Side-chain requirements of a minibinder against bacterial adenylate kinase

The chosen site on bacterial adenylate kinase mixes aromatic and aliphatic side chains with acidic and basic ones. A binder must cover the nonpolar surface without stranding charged groups away from water, and this study examines how a 64-residue helical minibinder meets that problem. All structures and effects come from a predictive model, and real binding may differ.

Target sequence: MPDLVCFVGCMGSGKDYQSKLLIENGFKLINIGDSLREMAWDILGWKPNNDEEYEEFKKKNLISCEGLIHQELSGRQFLQNLGTQAIRKRFPDFWIELWKNKVSKELSRGSNIVCSDIRFLKEVEVAINISSNAKIIFCNYKSERYNCTDKHESEQLAQKILSDGFNDLDLVSHQYIKALL

Starting binder sequence: FTDRIKKILKRDLTPSQARKFLARYNGDDDDDDDDDDDDEVFERFLKALLEAIKEFLDEFLFKK

Predicted structure:
Amino acid sequence: MPDLVCFVGCMGSGKDYQSKLLIENGFKLINIGDSLREMAWDILGWKPNNDEEYEEFKKKNLISCEGLIHQELSGRQFLQNLGTQAIRKRFPDFWIELWKNKVSKELSRGSNIVCSDIRFLKEVEVAINISSNAKIIFCNYKSERYNCTDKHESEQLAQKILSDGFNDLDLVSHQYIKALL
Amino acid sequence: FTDRIKKILKRDLTPSQARKFLARYNGDDDDDDDDDDDDEVFERFLKALLEAIKEFLDEFLFKK
Repeated sequence: MPDLVCFVGCMGSGKDYQSKLLIENGFKLINIGDSLREMAWDILGWKPNNDEEYEEFKKKNLISCEGLIHQELSGRQFLQNLGTQAIRKRFPDFWIELWKNKVSKELSRGSNIVCSDIRFLKEVEVAINISSNAKIIFCNYKSERYNCTDKHESEQLAQKILSDGFNDLDLVSHQYIKALL
Repeated sequence: FTDRIKKILKRDLTPSQARKFLARYNGDDDDDDDDDDDDEVFERFLKALLEAIKEFLDEFLFKK
């Protein structure tokens, strides 16, 4: 039975590092944000060639291909607003439903899947309903960019798991998740 | 970017999910008809999605 591994943790908690290790061992990365980014790149008519360009895009003020955007809005804010205000506000489960289908398809093909961007309890609920073999792993490595104090709703799940006494790389049981629902 | 978004929806979204999103977006009445073929469902949802994106881009590009 193929594995579905989902890392949950605050900003800078080592989720991407742990995901890279699994990818190096043959796991396929499928993140919830992949469809948002794909859509964003089509809208902008541009896409980053690597992780460094992507991080640079998120820090800089957005410049359209034709120079039409003149708001002081970062690439990060563009992605957040597209994903939340444009789409999830009107279609609440849009991103997670796309993710569910992509993951289910790859699991049925025998691929092992890793996801590193779980943020909401609904997303974990979907993950454990996709597969009884889904493994939810808490990340709490305190890198230099670690931040577990942000009040944004996307950080509340990781903060709840932390407050309940989980340690870095602990398995978060399906029973624990169901009790939060 | 319309054609690319349509490809994403056909690749990654089921007709049942599209019908659910349309029902919530348009109100309850559209979901009751349920006989539409998959291409019609995806075209209707694509239209609704593009309207949402256009509204966002208008607000994003123009300060008030």

Every mutation is in the binder. Each mutant is compared with the parent sequence, the best design up to that point.

1. Leucine 13, in the loop after the first helix, is changed to asparagine. The leucine rests against target Leu98. Predicted affinity is much lower, and the parent sequence stays. The mutant has no reliably modelled placement, so its contacts are unknown, but a polar amide is probably a poor cover for the target's leucine.

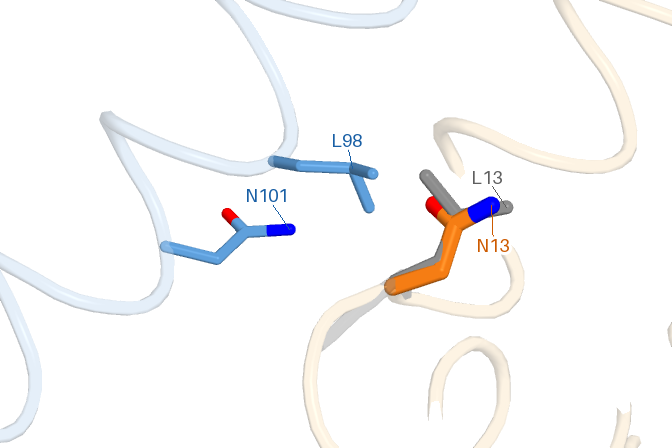
Leucine 13 to asparagine beside target Leu98 and Asn101, with the old side chain in gray, the new one in orange and target residues in blue. In every panel, a dashed line is a polar contact in that particular model; the description keeps to bonds found in a majority of the models.

2. In the third helix, alanine 48 goes to glycine and leucine 49 to lysine. The alanine grazes target Phe91, while the leucine lies against target Ile87, Phe91 and Phe94. This mutant is expected to be a far weaker binder and is dropped. Again the model cannot place it with confidence. A charge in a nonpolar cluster and a helix loosened by glycine could both be responsible.

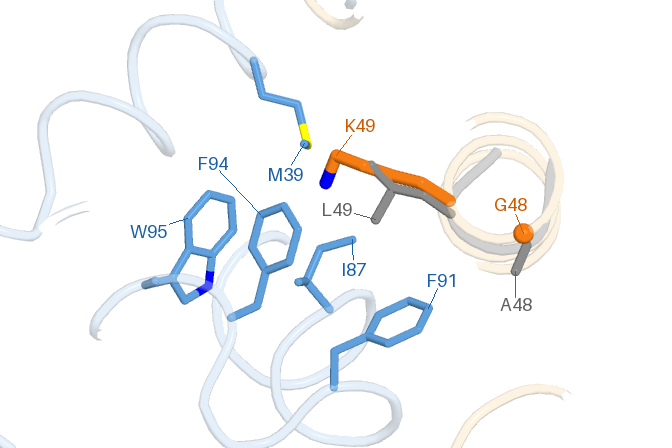
Alanine 48 to glycine and leucine 49 to lysine, with target Ile87, Phe91 and Phe94.

3. Isoleucine 8, which contacts target Glu38 from the first helix, is changed to lysine. The mutation is expected to enhance affinity and enters the parent sequence. Lys8 forms a salt bridge with target Asp42, although binder Arg11 loses its bridge to target Glu38. A positive side chain appears to suit this acidic edge better than a hydrocarbon.

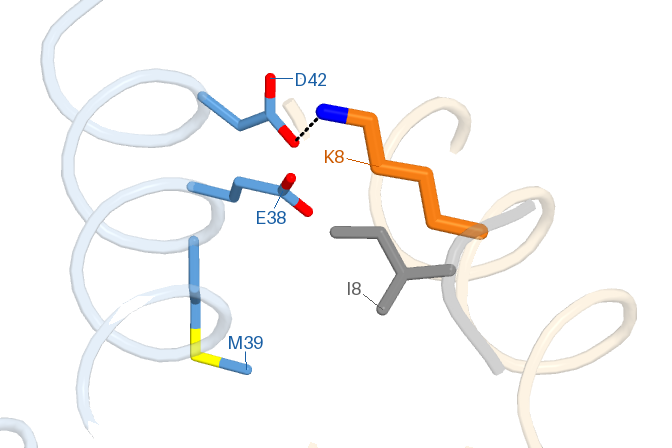
Isoleucine 8 to lysine, with target Glu38, Met39 and Asp42.

4. This mutant combines arginine 4 to alanine, phenylalanine 21 to leucine, aspartate 36 to methionine and lysine 64 to arginine. Arg4 pairs with target Asp42, second-helix Phe21 touches target Asp93, Phe94 and Glu97, Asp36 has no stable partner, and Lys64 meets target His70. Computed binding goes down, so none is kept. Ala4 cannot form the salt bridge, Leu21 trades target Glu97 for Phe91, Met36 stays unengaged, and Arg64 only brushes target Gly67 and Leu68. The lost bridge is a plausible cause, though it is not isolated.

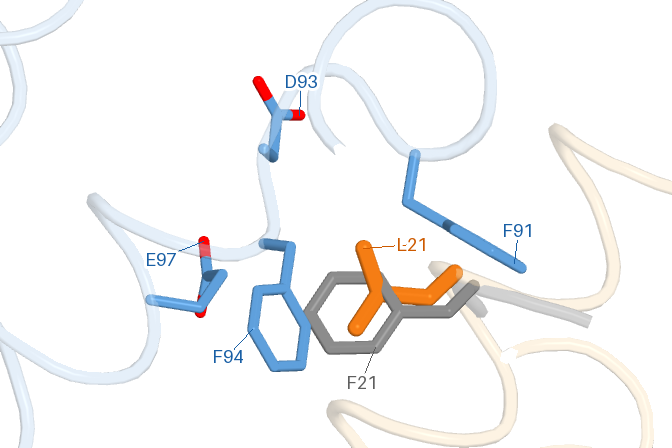
Phenylalanine 21 to leucine, with target Phe91, Asp93, Phe94 and Glu97.

5. Phenylalanine 21, lying against target Asp93, Phe94 and Glu97, is changed to lysine. The predicted effect is strongly negative, and the phenylalanine stays. Lys21 still touches target Phe94 and gains a salt bridge to Glu97, but binder Gln17 loses its hydrogen bond to that glutamate. The ion pair seemingly cannot repay the loss of nonpolar bulk.

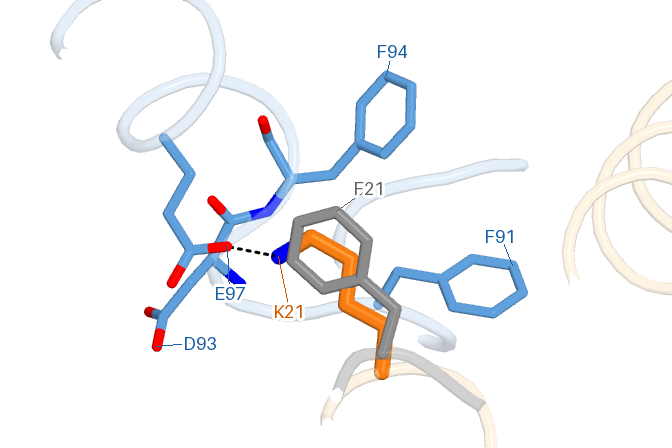
Phenylalanine 21 to lysine, with target Phe91, Asp93, Phe94 and Glu97.

6. Arginine 24 goes to glutamine and leucine 61 to valine. The arginine, in the second helix, contacts target Pro92 and bridges to Asp93; the leucine, late in the third, hardly reaches target Ser64 and Leu73. Predicted affinity is higher, and both mutations join the parent sequence. Gln24 hydrogen-bonds to target Asp93, binder Lys20 takes over the salt bridge, and Val61 settles against target Leu68. Either the reorganized polar contacts or the new packing could account for the gain.

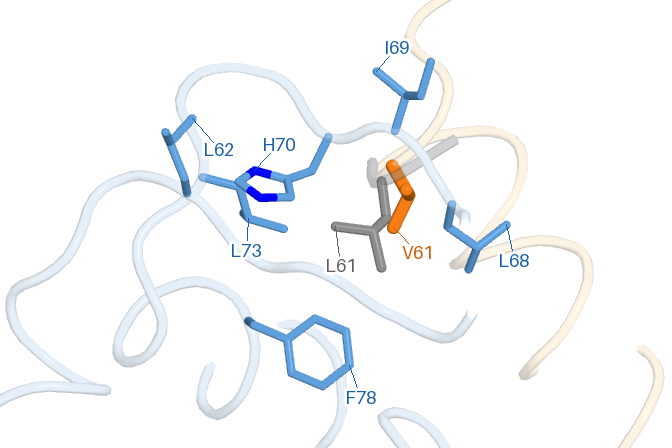
Leucine 61 to valine, with target Leu68, Leu73 and Phe78.

7. Phenylalanine 21 to leucine is now tested alone, in a parent sequence where the ring touches target Phe91, Asp93, Phe94 and Glu97. Computed binding is essentially unchanged, and Phe21 is retained. Leucine keeps all these partners except Glu97, with which binder Gln17 makes additional contact. The position appears to need nonpolar bulk more than aromaticity, and the decline of mutant 4 probably arises from its other mutations.

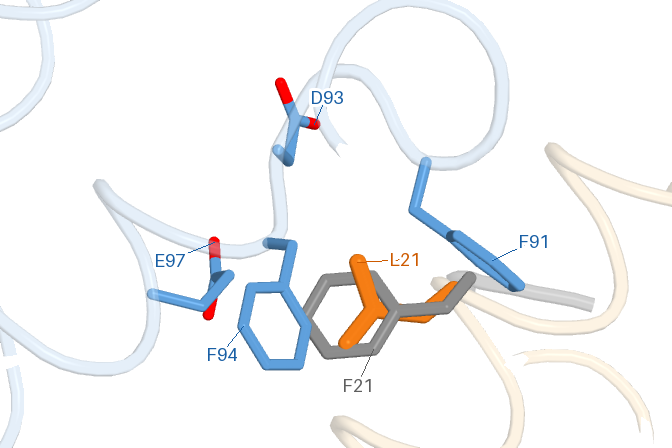
Phenylalanine 21 to leucine, with target Phe91, Asp93, Phe94 and Glu97.

8. The mutations are lysine 8 to phenylalanine, leucine 13 to isoleucine, leucine 49 to valine and phenylalanine 60 to tyrosine. On the target, Lys8 bridges to Glu38 and Asp42, Leu13 covers Leu98, Leu49 meets Ile87, Phe91 and Phe94, and Phe60 skims Leu73 and Asn81. Together they are expected to reduce affinity sharply and are discarded. Phe8 touches target Ser35, Glu38 and Met39 without ion pairing, and Val49 reaches only target Phe91. Ile13 keeps its partner, while Tyr60 contacts target Asn81 and Gln85. Lost salt bridges and thinner packing may both contribute.

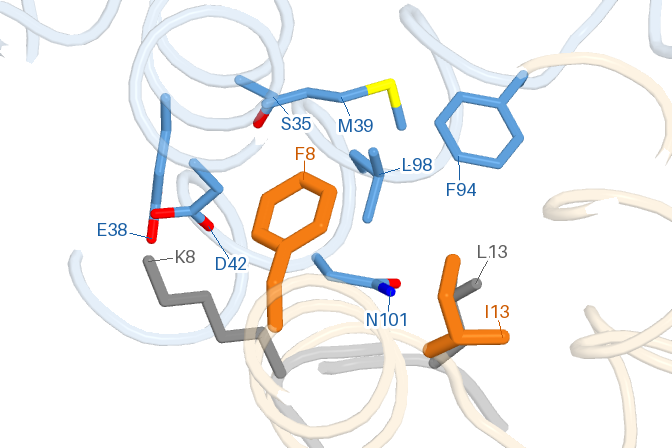
Lysine 8 to phenylalanine and leucine 13 to isoleucine, with target Glu38, Asp42 and Leu98.

9. Alanine 48 goes to isoleucine and alanine 52 to methionine. These third-helix residues lie, respectively, at the margin of target Phe91 and against target Arg90. The mutant is expected to be a weaker binder, leaving the parent sequence in place. Ile48 adds no contact, whereas Met52 spreads over target Ile87, Arg90 and Phe91. Binder Asp12 also comes near the like-charged target Glu38, but the contacts do not clearly explain the loss.

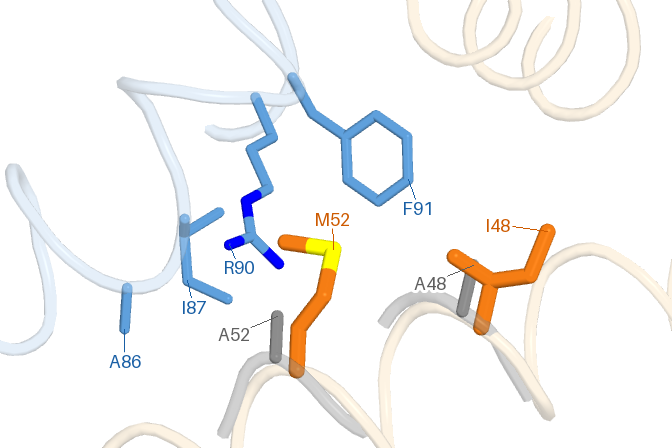
Alanine 48 to isoleucine and alanine 52 to methionine, with target Ile87, Arg90 and Phe91.

10. This mutant carries phenylalanine 1 to methionine, lysine 8 to arginine, phenylalanine 21 to isoleucine and leucine 49 to phenylalanine. Phe1 touches target Ile43, Lys8 pairs with target Glu38 and Asp42, and Phe21 and Leu49 share target Phe91 and Phe94. Predicted affinity is lower, and the set is not adopted. Met1 and Arg8 preserve the old contacts, Ile21 loses target Asp93, and Phe49 adds target Met39. Binder Arg4 and Leu9 lose their salt bridge and Leu98 contact, respectively, which may matter, but no single mutation can be blamed.

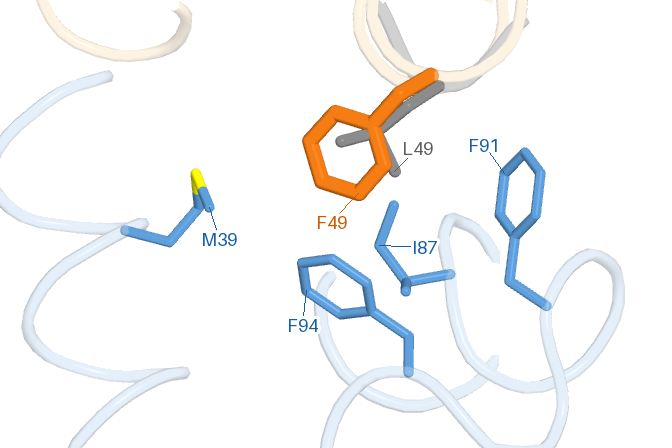
Leucine 49 to phenylalanine, with target Met39, Ile87, Phe91 and Phe94.

11. Leucine 13, on target Leu98, is changed to phenylalanine, and alanine 48, just within reach of target Phe91, to proline. Computed binding goes down steeply; neither is kept. Phe13 extends to target Phe94 and Glu97, and Pro48 presses on target Phe91, while binder Leu9 loses target Leu98. Proline may distort the third helix, and the larger ring may crowd its neighbors.

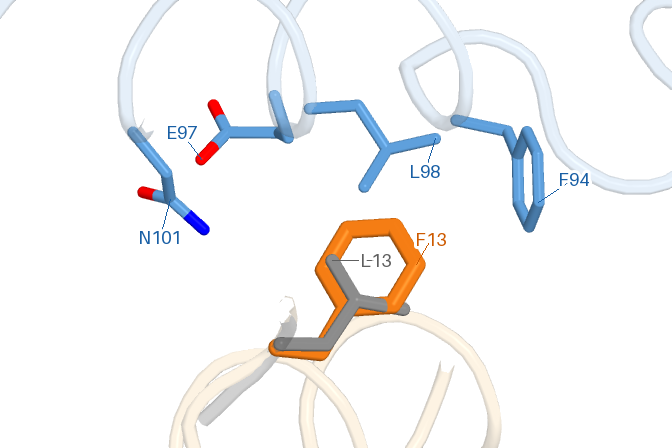
Leucine 13 to phenylalanine, with target Phe94, Glu97 and Leu98.

12. Arginine 4 to tyrosine, glutamine 17 to asparagine, phenylalanine 21 to alanine and isoleucine 53 to tryptophan are made together. On the target, Arg4 pairs with Asp42, Gln17 hydrogen-bonds to Glu97 and Asn101, Phe21 covers Phe91 and Phe94, and Ile53 sits among Met39, Ile43 and Ile87. Predicted affinity is far lower, and the parent sequence stands. No dependable complex emerges, perhaps because all three helices have interface residues disturbed at once.

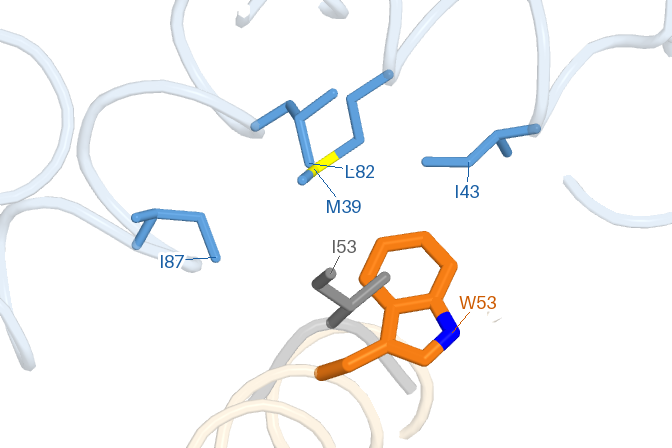
Isoleucine 53 to tryptophan, with target Met39, Ile43, Leu82 and Ile87.

13. The mutations are phenylalanine 1 to methionine, aspartate 12 to glutamate, alanine 52 to valine and phenylalanine 60 to asparagine. On the target, Phe1 contacts Ile43, Asp12 makes a backbone hydrogen bond with Asn101, Ala52 touches Arg90, and Phe60 grazes Leu73 and Asn81. The predicted effect is positive, and all four pass into the parent sequence. Val52 fits against target Ala86, Ile87, Arg90 and Phe91, Asn60 hydrogen-bonds to target Asn81, and Met1 adds target Asp42. Glu12 keeps the backbone bond but lies near the like charge of target Glu38. Compact packing and the new hydrogen bond are plausible, unseparated contributors.

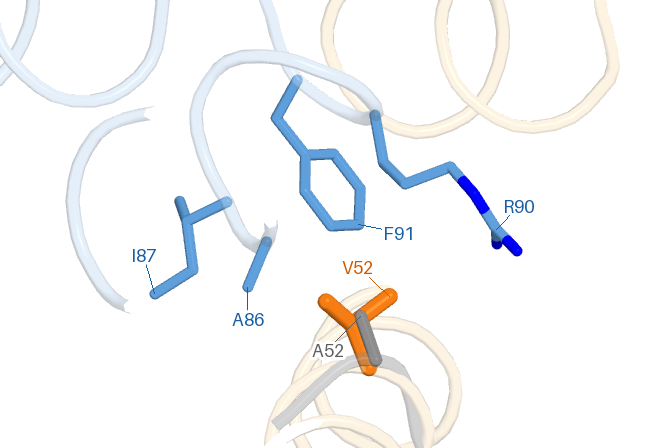
Alanine 52 to valine, with target Ala86, Ile87, Arg90 and Phe91.

14. Phenylalanine 62, which lies on target Gly67 and Leu68 at the end of the third helix, is changed to tyrosine. Predicted affinity is about the same, so the parent sequence is unaltered. Tyr62 only skims target Leu68, Ile69 and His70, and binder Val61 loses target Leu68, suggesting that this peripheral packing contributes little.

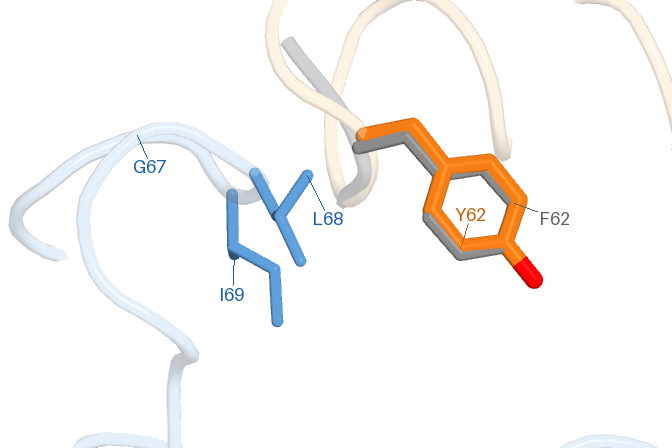
Phenylalanine 62 to tyrosine, with target Gly67, Leu68 and Ile69.

15. Leucine 49 to phenylalanine is combined with phenylalanine 62 to tyrosine. Leu49 contacts target Ile87, Phe91 and Phe94, and Phe62 target Gly67 and Leu68. Computed binding holds roughly level, and the pair is not carried forward. Phe49 keeps those partners and adds target Met39, while Tyr62 rests on target Leu68. Binder Ile5 and Leu9 lose contacts, so the larger ring seems to redistribute packing without improving it.

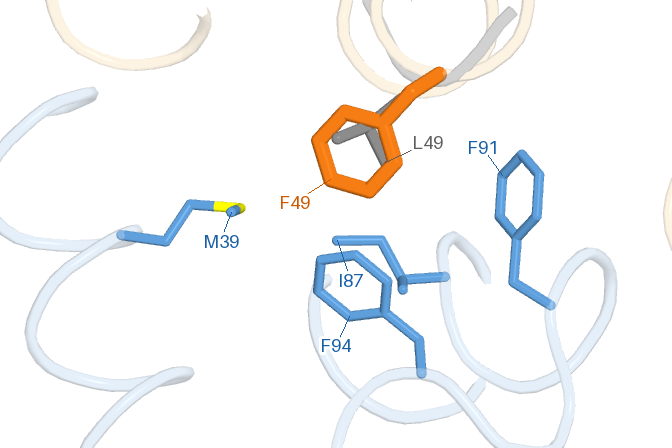
Leucine 49 to phenylalanine, with target Met39, Ile87, Phe91 and Phe94.

16. Leucine 9, which covers target Phe94 and Leu98 from the first helix, is changed to aspartate. This is expected to reduce affinity greatly, and the leucine stays. Asp9 scarcely meets target Phe94, and binder Ile5 and Leu49 also lose contacts. A short, charged side chain probably both uncovers this nonpolar patch and resists burial in it.

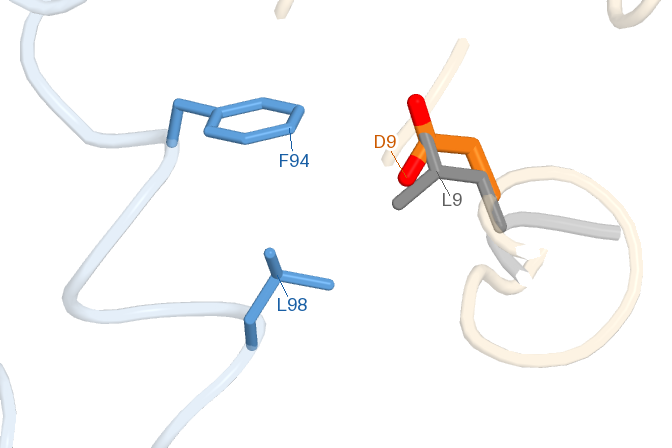
Leucine 9 to aspartate, with target Phe94 and Leu98.

17. Isoleucine 5 goes to leucine, leucine 13 to tyrosine, lysine 20 to arginine and valine 52 to isoleucine. On the target, Ile5 touches Met39 and Asp42, Leu13 covers Leu98, Lys20 bridges to Asp93 and Glu97, and Val52 meets Ala86, Ile87, Arg90 and Phe91. The predicted effect is negative, and the mutant is set aside. Tyr13 gains a hydrogen bond to the backbone of target Phe94, and Ile52 matches the valine's contacts. However, Leu5 disengages, Arg20 keeps only target Glu97, and binder Arg4 loses target Asp42. A loosened first helix may outweigh the new bond.

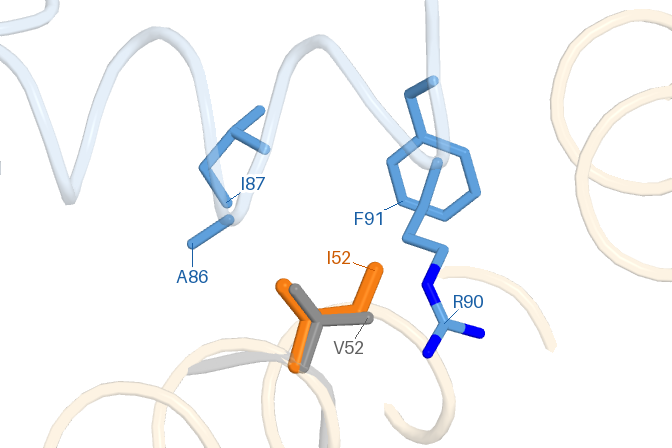
Valine 52 to isoleucine, with target Ala86, Ile87, Arg90 and Phe91.

The best design is mutant 13, which also inherits the mutations of mutants 3 and 6. It is expected to be a much stronger binder than the starting design, and its interface is modelled with confidence.

Final binder sequence: MTDRIKKKLKRELTPSQARKFLAQYNGDDDDDDDDDDDDEVFERFLKALLEVIKEFLDENVFKK

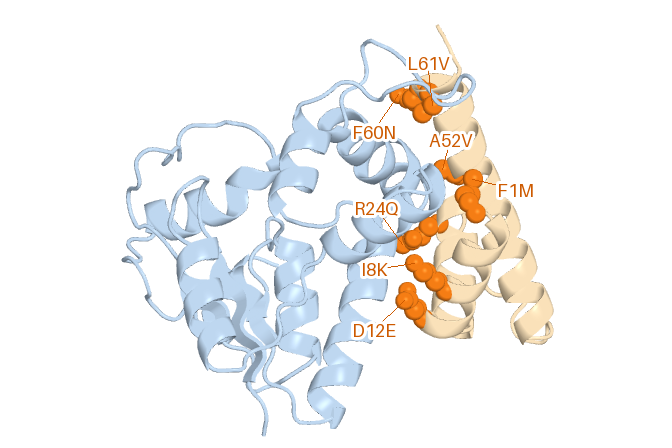
The final complex, with the target in pale blue, the binder in pale orange and side chains that differ from the start as orange spheres.

The predictions favor a nonpolar center over target Ile87, Phe91, Phe94 and Leu98, supplied by binder Leu9, Leu13, Phe21 and Leu49 alongside Tyr25 and Phe45. Leucine and phenylalanine appear roughly interchangeable at positions 21 and 49. Binder Ile53 and Phe56 extend this surface toward target Ile43 and Phe78, although their individual contributions are untested.

At the rim, the predictions favor complementary polar groups: binder Lys8 and Arg4 toward target Glu38 and Asp42, and binder Gln17, Lys20 and Gln24 toward target Asp93, Glu97 and Asn101. Only Lys8 shows an isolated gain; Gln24, Val52, Asn60 and Val61 are supported only in combination. The clearest things to avoid are polar or charged side chains at binder positions 9, 13 and 21 like those tested singly here, and probably a charge at 49 or a helix-breaking residue at 48. Added bulk or extra contacts alone do not raise predicted affinity.